Nanobody variants against molybdopterin-guanine dinucleotide biosynthesis protein B

The target was molybdopterin-guanine dinucleotide biosynthesis protein B from Pontibacillus.

Target sequence: MREYPFVILQVVGYKNSGKTSVITSLIKALQKEGLKVGTLKHHGHGGEPDKLDHGTDSSRHFDAGAVVSGVEGEGVFQWNVREKSWSLDELLNLYQPLGLDVVLVEGYKSEPYPKWVLLRDDRDVKLLKEVKNIYGIVTSGTISHDSVPCVPREEEETYIRIIKNQIKGELDGK

Starting nanobody, numbered sequentially along the chain: QVQLQESGGGLVQPGGSLRLSCAASGTGFSIKNMGWYRQAPGKERELVASILRNDVLVYAESVEGRFTISRDNVKNTLYLQMNSLKPEDTAMYYCRDLNTGSWGQGTQVTVSS

Predicted starting complex, target first:
């Protein structure tokens, strides 16, 4: 596991497990603490992700074959970068100069970073055997774990506060 | 099956202190991730404090600086030291094993003149 100047936390789970909702709530909680938060999502539905700059000059540059196209306006930078494939570590390296405190990663379940696992129900329990470095579990069932907290999905304040303080603890150790 | 038994509740004047205990018993028990919750009449049960196995401490904003969660892993006992108690701290207090979701029976804390 590589060392970065920011804390990395993954949020993993099968489709419709609530990953985006949890990450959105974490962003809000961490920003209230004055932390700079980055996010990164694995696009798991096939094909290229939708371009945020669709219909712009920079999108036209990319479609014409540019390997990198970018546009900046009013402090917002958008870019498209094409490679044969991207590893999570290659993408995290791109984040290093940005002065972030935390990067929240949605998906990439096979990666070894600390993660919270979201279970839709008890049938998702096999995911716990497929992933490493579990810090906690959000569940809607009777799932228990010998070493990490298992928090019901409806108790958002509980697991958001736990995750936030786990992240802050990791920051203090840097 | 883990069993949790709270004690130490009672009637106290505003500004007073109480120390709650939660004794854990039963087979296969681990108290590595534990929490205290409370429920006032007519309100939903809310998190008060938690302590994780790596000693990460979590407090509700309303009690931070006044309450301290701790544990004794040898005795399998969880504690909540409550200082500077206010009438709004009046509630039934519950111990919870966050690994299993198990609840204790609760102990009443009443802060009143």
């Amino acid at each position: 596991m590589r060392e970065y100047p920011f804390v990395i936390l993954q949020v993993v789970g099968y489709k419709n497990s609530g990953k985006t909702s949890v990450i959105t709530s974490l962003i809000k909680a961490l920003q209230k603490e004055g932390l700079k938060v980055g996010t990164l999502k694995h696009h798991g539905h096939g094909g290229e992700p939708d371009k945020l700059d669709h219909g712009t000059d920079s999108s036209r540059h990319f479609d014409a074959g540019a390997v990198v196209s970018g546009v900046e306006g009013e402090g917002v930078f958008q870019w498209n970068v094409r490679e044969k494939s991207w590893s999570l570590d290659e993408l995290l390296n791109l984040y290093q100069p940005l002065g972030l405190d935390v990067v929240l990663v949605e998906g990439y379940k096979s990666e070894p970073y600390p993660k919270w696992v979201l279970l839709r129900d008890d049938r998702d329990v096999k995911l716990l055997k497929e992933v490493k470095n579990i810090y906690g579990i959000v569940t809607s069932g009777t799932i228990s774990h010998d070493s990490v907290p298992c928090v019901p999905r409806e108790e958002e304040e509980t697991y958001i506060r736990i995750i936030k303080n786990q992240i802050k603890g990791e920051l203090d150790g840097k | 099956q883990v069993q949790l038994q709270e004690s130490g509740g009672g009637l106290v004047q505003p500004g007073g202190s109480l120390r709650l205990s939660c004794a854990a018993s039963g087979t296969g028990f681990s108290i590595k991730n534990m929490g205290w919750y409370r429920q006032a009449p007519g309100k939903e049960r809310e998190l008060v404090a938690s302590i994780l196995r790596n000693d990460v401490l979590v407090y509700a904003e309303s009690v931070e600086g006044r309450f301290t969660i701790s544990r004794d892993n040898v005795k399998n006992t969880l504690y909540l030291q409550m200082n500077s108690l206010k009438p709004e701290d009046t509630a039934m207090y519950y111990c919870r094993d966050l690994n299993t979701g198990s609840w204790g029976q609760g102990t009443q804390v009443t802060v009143s003149s």

All structures and effects on binding described here are computed predictions, and none was measured.

The first variant was N33L/L98P. In the binder's CDR1, N33 hydrogen bonded to the backbone of target S147 and lay against P149. In CDR3, L98 also rested on target P149 and made a backbone-to-backbone hydrogen bond with C150. Predicted affinity was much lower, and the starting design remained the incumbent. The variant could not be placed reliably on the target, so there were no new contacts to read. Leucine lacks asparagine's polar side chain, and proline has no backbone NH and restricts the loop's shape, so either mutation could have upset the hydrogen bonding along this stretch of the target.

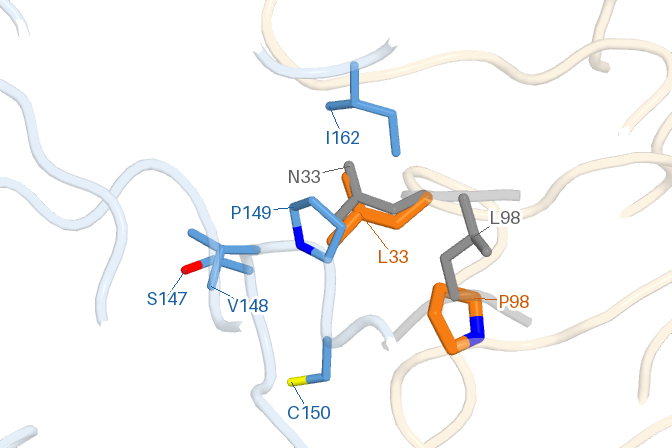
N33L/L98P laid onto the incumbent's pose near target S147, P149 and C150, with old side chains gray, new ones orange and target residues blue. Dashes in these pictures mark polar contacts in a single prediction; the description keeps to bonds found in a majority of the models.

Next came V58T/G101R. V58, in CDR2, sat against R161, I162 and N165 on a target helix, while G101, in CDR3, had no consistent contact. Predicted affinity was much higher, and this variant became the incumbent. T58 kept the contact with target R161 and added a hydrogen bond to N165, and the binder's V56 picked up target Q166. R101 hydrogen bonded to the backbone of target G141, T142 and I143 and lay against C150 and P152. Threonine is about the size of valine but offers a hydroxyl to a polar patch of helix, and arginine has the reach and the donors to engage a loop's exposed carbonyls. Both plausibly helped, though neither was tested alone.

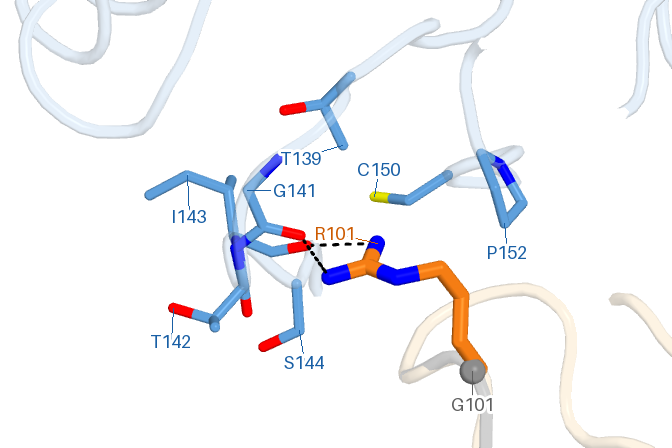
G101R with target G141, T142, I143, C150 and P152.

R53L/D55G altered CDR2, where R53 leaned on target S147 and D55 made no lasting contact. Predicted affinity was higher, and the variant took over as incumbent, carrying T58 and R101 with it. L53 only grazed target S147 and G55 still had no steady partner, although the binder's R101 gained a hydrogen bond to the backbone of target C150. The contacts at the mutated sites did not explain the gain. Glycine may have eased the turn in CDR2, but that is conjecture.

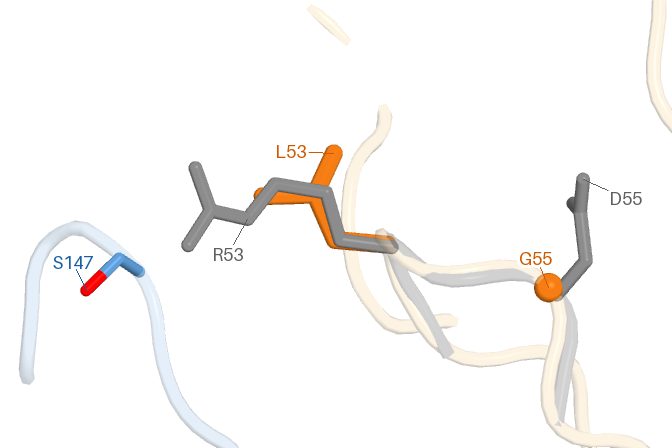
R53L/D55G with target S147.

L52D/N99D introduced an acid into both CDR2 and CDR3. In the incumbent, L52 touched target Q166, while N99 paired its backbone with that of target H145 and also hydrogen bonded to the main chain of H145 and D146. This variant had much lower predicted affinity and was set aside. No dependable binding mode emerged. Aspartate cannot donate hydrogen bonds as the asparagine amide does, and at 99 it would bring a negative charge close to target D146. At 52 it would replace a nonpolar contact with a charge that is costly to shield from water. Either could account for the loss.

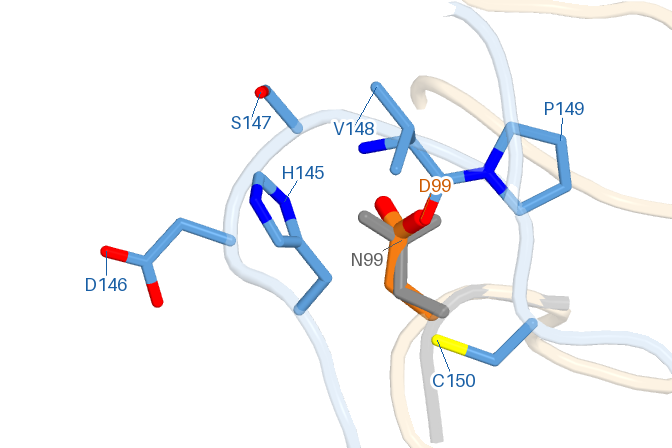
N99D laid onto the incumbent's pose beside target H145, D146 and S147.

In L52F/L57V, both mutations fell in CDR2, at the leucine touching target Q166 and at L57, which only brushed target N165. Predicted affinity fell far below the incumbent's. The binder settled into a shifted pose, with F52 against target P149, C150, V151, T158 and I162, and V57 without a regular contact. Binder Y37, L53 and N54 gained contacts with target E155, D146 and S147, respectively. However, binder K32 lost its hydrogen bond to the backbone of target D146, and N33 lost both S147 and P149. The ring seems to have found a largely hydrophobic patch at the expense of CDR1's hold, a reminder that one well-surrounded side chain need not improve the whole interface.

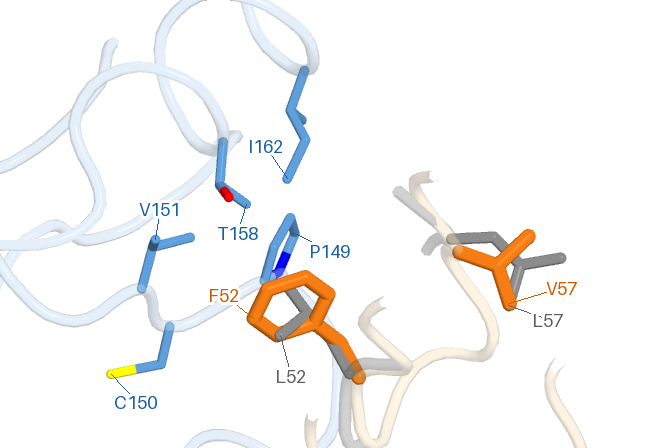
L52F/L57V with target P149, C150, V151, T158 and I162, showing the old binder laid onto the new pose.

L57W/L98I paired a bulky replacement for L57, at the fringe of target N165, with an isomer of L98, which lay on target P149 and bonded to the backbone of C150. The result was much lower predicted affinity, and the incumbent stayed. The binder's position was too uncertain to assign contacts. Isoleucine branches right next to the main chain and might have disturbed the close backbone pairing, but the tryptophan could equally have crowded CDR2.

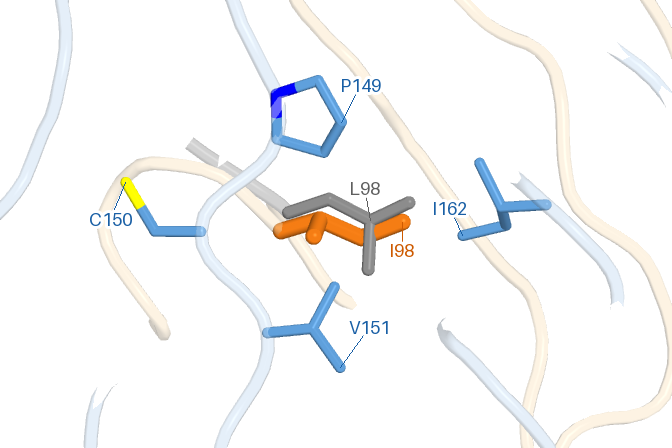
L98I laid onto the incumbent's pose near target P149, C150, V151 and I162.

R96N/T100S shortened side chains in CDR3. R96 formed a salt bridge with target E155 and rested against P152, and T100 contacted target S144. Predicted affinity dropped sharply, so neither mutation was kept. The prediction gave no trustworthy arrangement of the complex. Asparagine has neither the charge nor the length to replace the salt bridge, which makes it the likelier cause, although losing threonine's methyl group may have contributed.

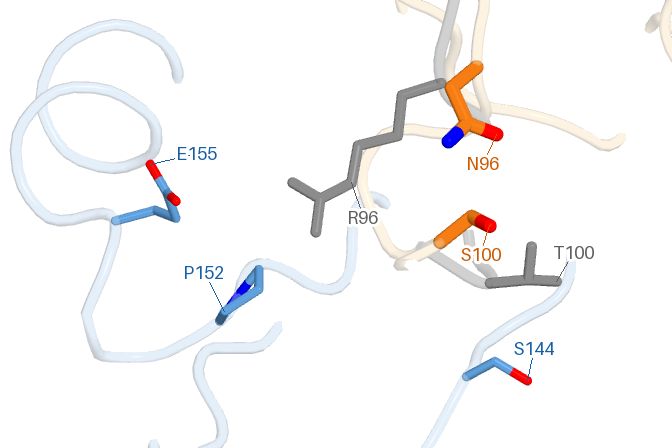
R96N/T100S with target S144, P152 and E155.

With L53F/N99G, the binder gained a ring where L53 skimmed target S147 and lost the side chain of N99, the residue bonded to the main chain of target H145 and D146. The variant was rejected with much lower predicted affinity. F53 remained as marginal as the leucine. G99 preserved the backbone pairing with target H145 but lost the other hydrogen bonds. Elsewhere, the binder's K32 let go of target D146, T100 left S144, and R101 lost its bond to C150 while gaining contact with T142. This spread of losses suggests that the asparagine side chain helped hold the neighboring loops against the target, though an effect of F53 cannot be excluded.

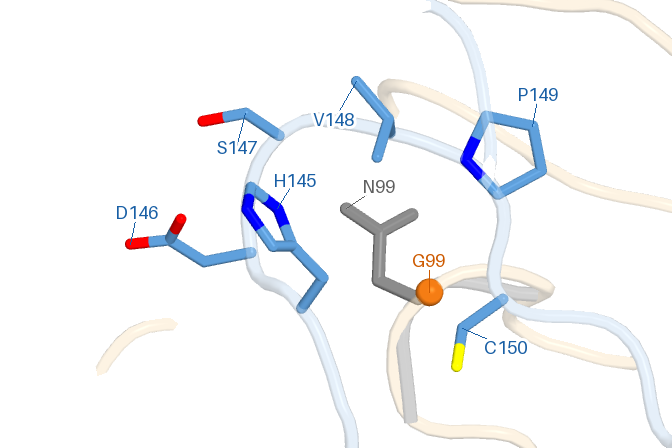
N99G with target H145, D146 and S147.

L52F/L57I again put phenylalanine in place of the leucine beside target Q166, this time with isoleucine replacing L57 at the edge of target N165. Predicted affinity was much lower, leaving the incumbent unchanged. The pose shifted with the same gains and losses as in L52F/L57V: F52 met target P149, C150, V151, T158 and I162, I57 had no steady contact, and the binder's K32 and N33 lost their hydrogen bonds. The repetition points toward the shared phenylalanine, but both variants also placed a beta-branched residue at 57.

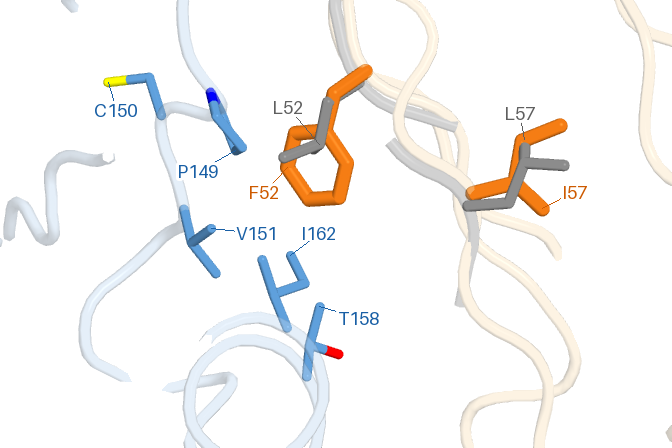
L52F/L57I with target P149, C150, V151, T158 and I162, showing the old binder laid onto the new pose.

L52F/L98M combined that ring at the contact with target Q166 with a methionine for L98, the partner of target P149 and C150. Against the incumbent, predicted affinity was far lower. This time the binder found no well-defined position. A loss with L57 intact added to the suspicion of F52, although the more flexible methionine may also have fitted poorly against the target's proline.

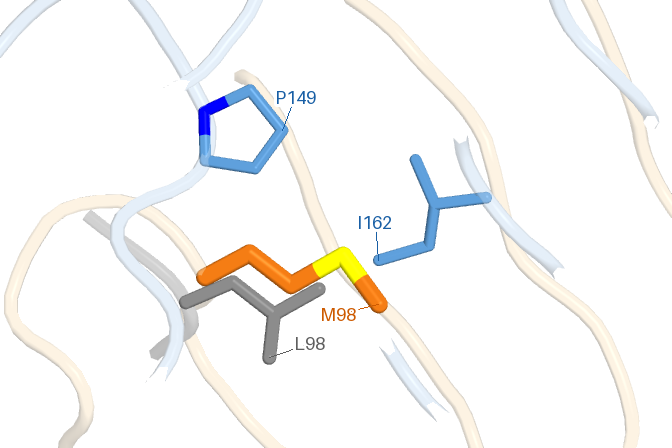
L98M with target P149 and I162.

L52H/L57T made both CDR2 leucines more polar, the one touching target Q166 and the one just reaching N165. Predicted affinity came out much lower, and the incumbent was retained. The placement was again unreliable. Alongside the aspartate and phenylalanine variants, this would fit a site at 52 that prefers a medium-sized aliphatic side chain, but every one of those variants carried a second mutation.

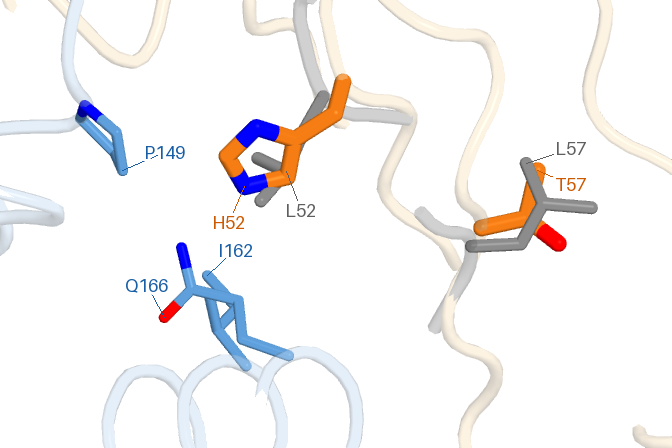
L52H/L57T laid onto the incumbent's pose near target P149, I162 and Q166.

F29A/L53Q removed a CDR1 ring that had no persistent target contact and swapped L53, in light contact with target S147, for glutamine. Predicted affinity was essentially unchanged, and the incumbent kept its place. A29 made no regular contact, and Q53 grazed target S147 much as leucine had. Both positions were apparently peripheral enough to tolerate these changes. The binder's R101 lost its hydrogen bond to target C150, suggesting that this particular bond mattered little.

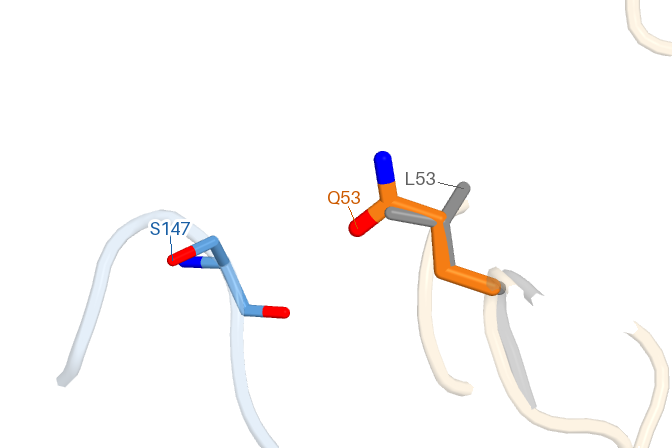
L53Q with target S147.

N33Y/L98M changed the binder residues that shared target P149, with N33 also bonded to the backbone of S147 and L98 to that of C150. A large fall in predicted affinity ruled it out. No credible complex was obtained. Tyrosine is probably too long to reproduce asparagine's close hydrogen bond, though methionine at 98 had already appeared in a much poorer variant and may share the blame.

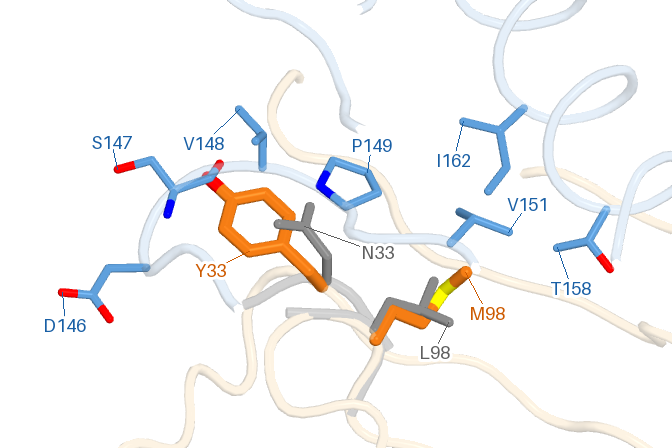
N33Y/L98M with target residues including S147, P149, V151 and I162.

N33K/V56R placed positive charges in CDR1 and CDR2, where N33 engaged target S147 and P149 and V56 lay against target N165 and Q166. Predicted affinity was far lower than the incumbent's, and the mutations were dropped. The binder's orientation remained unresolved. Lysine can donate hydrogen bonds, but its length and charge would likely suit the largely nonpolar surroundings of target P149 poorly. Arginine at 56 may also have been too large to sit against the helix.

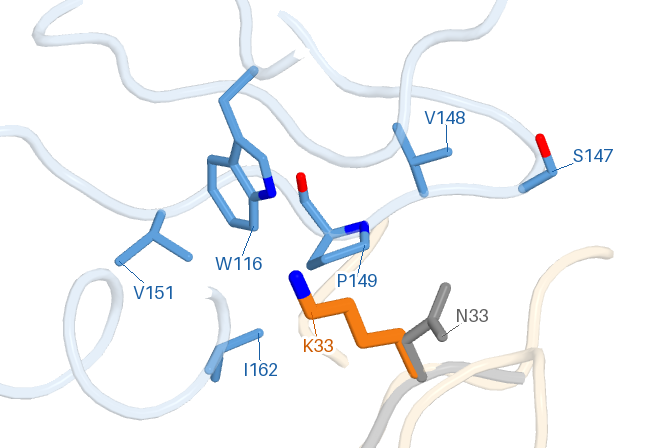
N33K laid onto the incumbent's pose near target S147, V148, P149 and V151.

T58R/T100I replaced the threonine that touched target R161 and hydrogen bonded to N165, along with the one that contacted target S144. Predicted affinity was much lower, and the incumbent stood. There was no convincing pose to inspect. Arginine at 58 would give up the short hydroxyl contact and bring like charge beside target R161, while isoleucine at 100 would present a larger, nonpolar side chain to a serine. Their effects could not be separated.

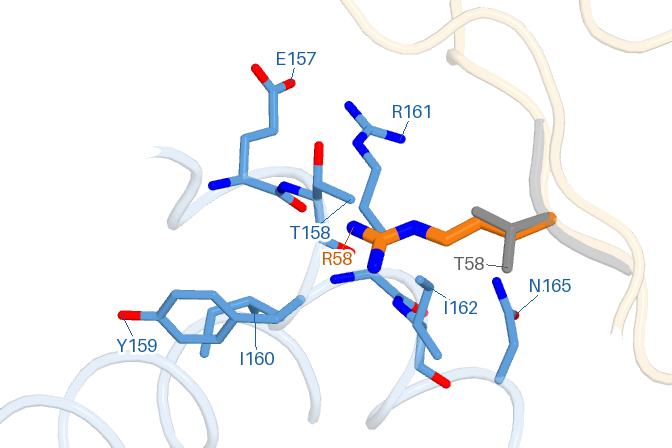
T58R laid onto the incumbent's pose near target T158, R161, I162 and N165.

The best design overall was therefore R53L/D55G/V58T/G101R, with a confidently modelled interface and much higher predicted affinity than the starting nanobody.

Final sequence: QVQLQESGGGLVQPGGSLRLSCAASGTGFSIKNMGWYRQAPGKERELVASILLNGVLTYAESVEGRFTISRDNVKNTLYLQMNSLKPEDTAMYYCRDLNTRSWGQGTQVTVSS

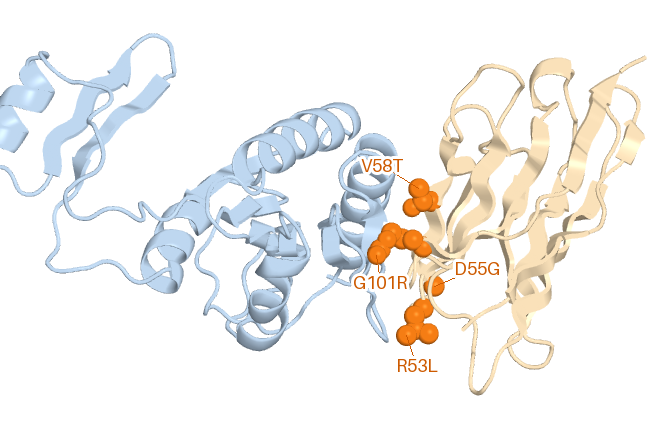
The whole final complex, with the target pale blue, the binder pale orange and the side chains that differ from the start as orange spheres.

The predictions favored a binder that satisfies the exposed backbone of the target from G141 to C150. That called for arginine at binder position 101 to reach target G141 to I143, asparagine at 99 for H145 and D146, and asparagine at 33 for S147, supported by the bond from binder K32 to target D146. Leucine at 98 covered target P149 and paired with C150, threonine at 100 met S144, and arginine at 96 supplied the salt bridge to E155, which binder Y37 also hydrogen bonded. Against the target's helix, modest side chains were preferred: binder L47 on T158, L52 and V56 near Q166, and T58, whose hydroxyl suited N165.

Binder positions 29 and 53 appeared to leave some freedom. The predictions disfavored variants with rings or charges at 33 and 52, long basic residues at 56 and 58, replacements for L57, or changes to R96, L98, N99 and T100, even conservative ones. Because the mutations came in pairs, those cautions apply more firmly to the combinations than to any single position.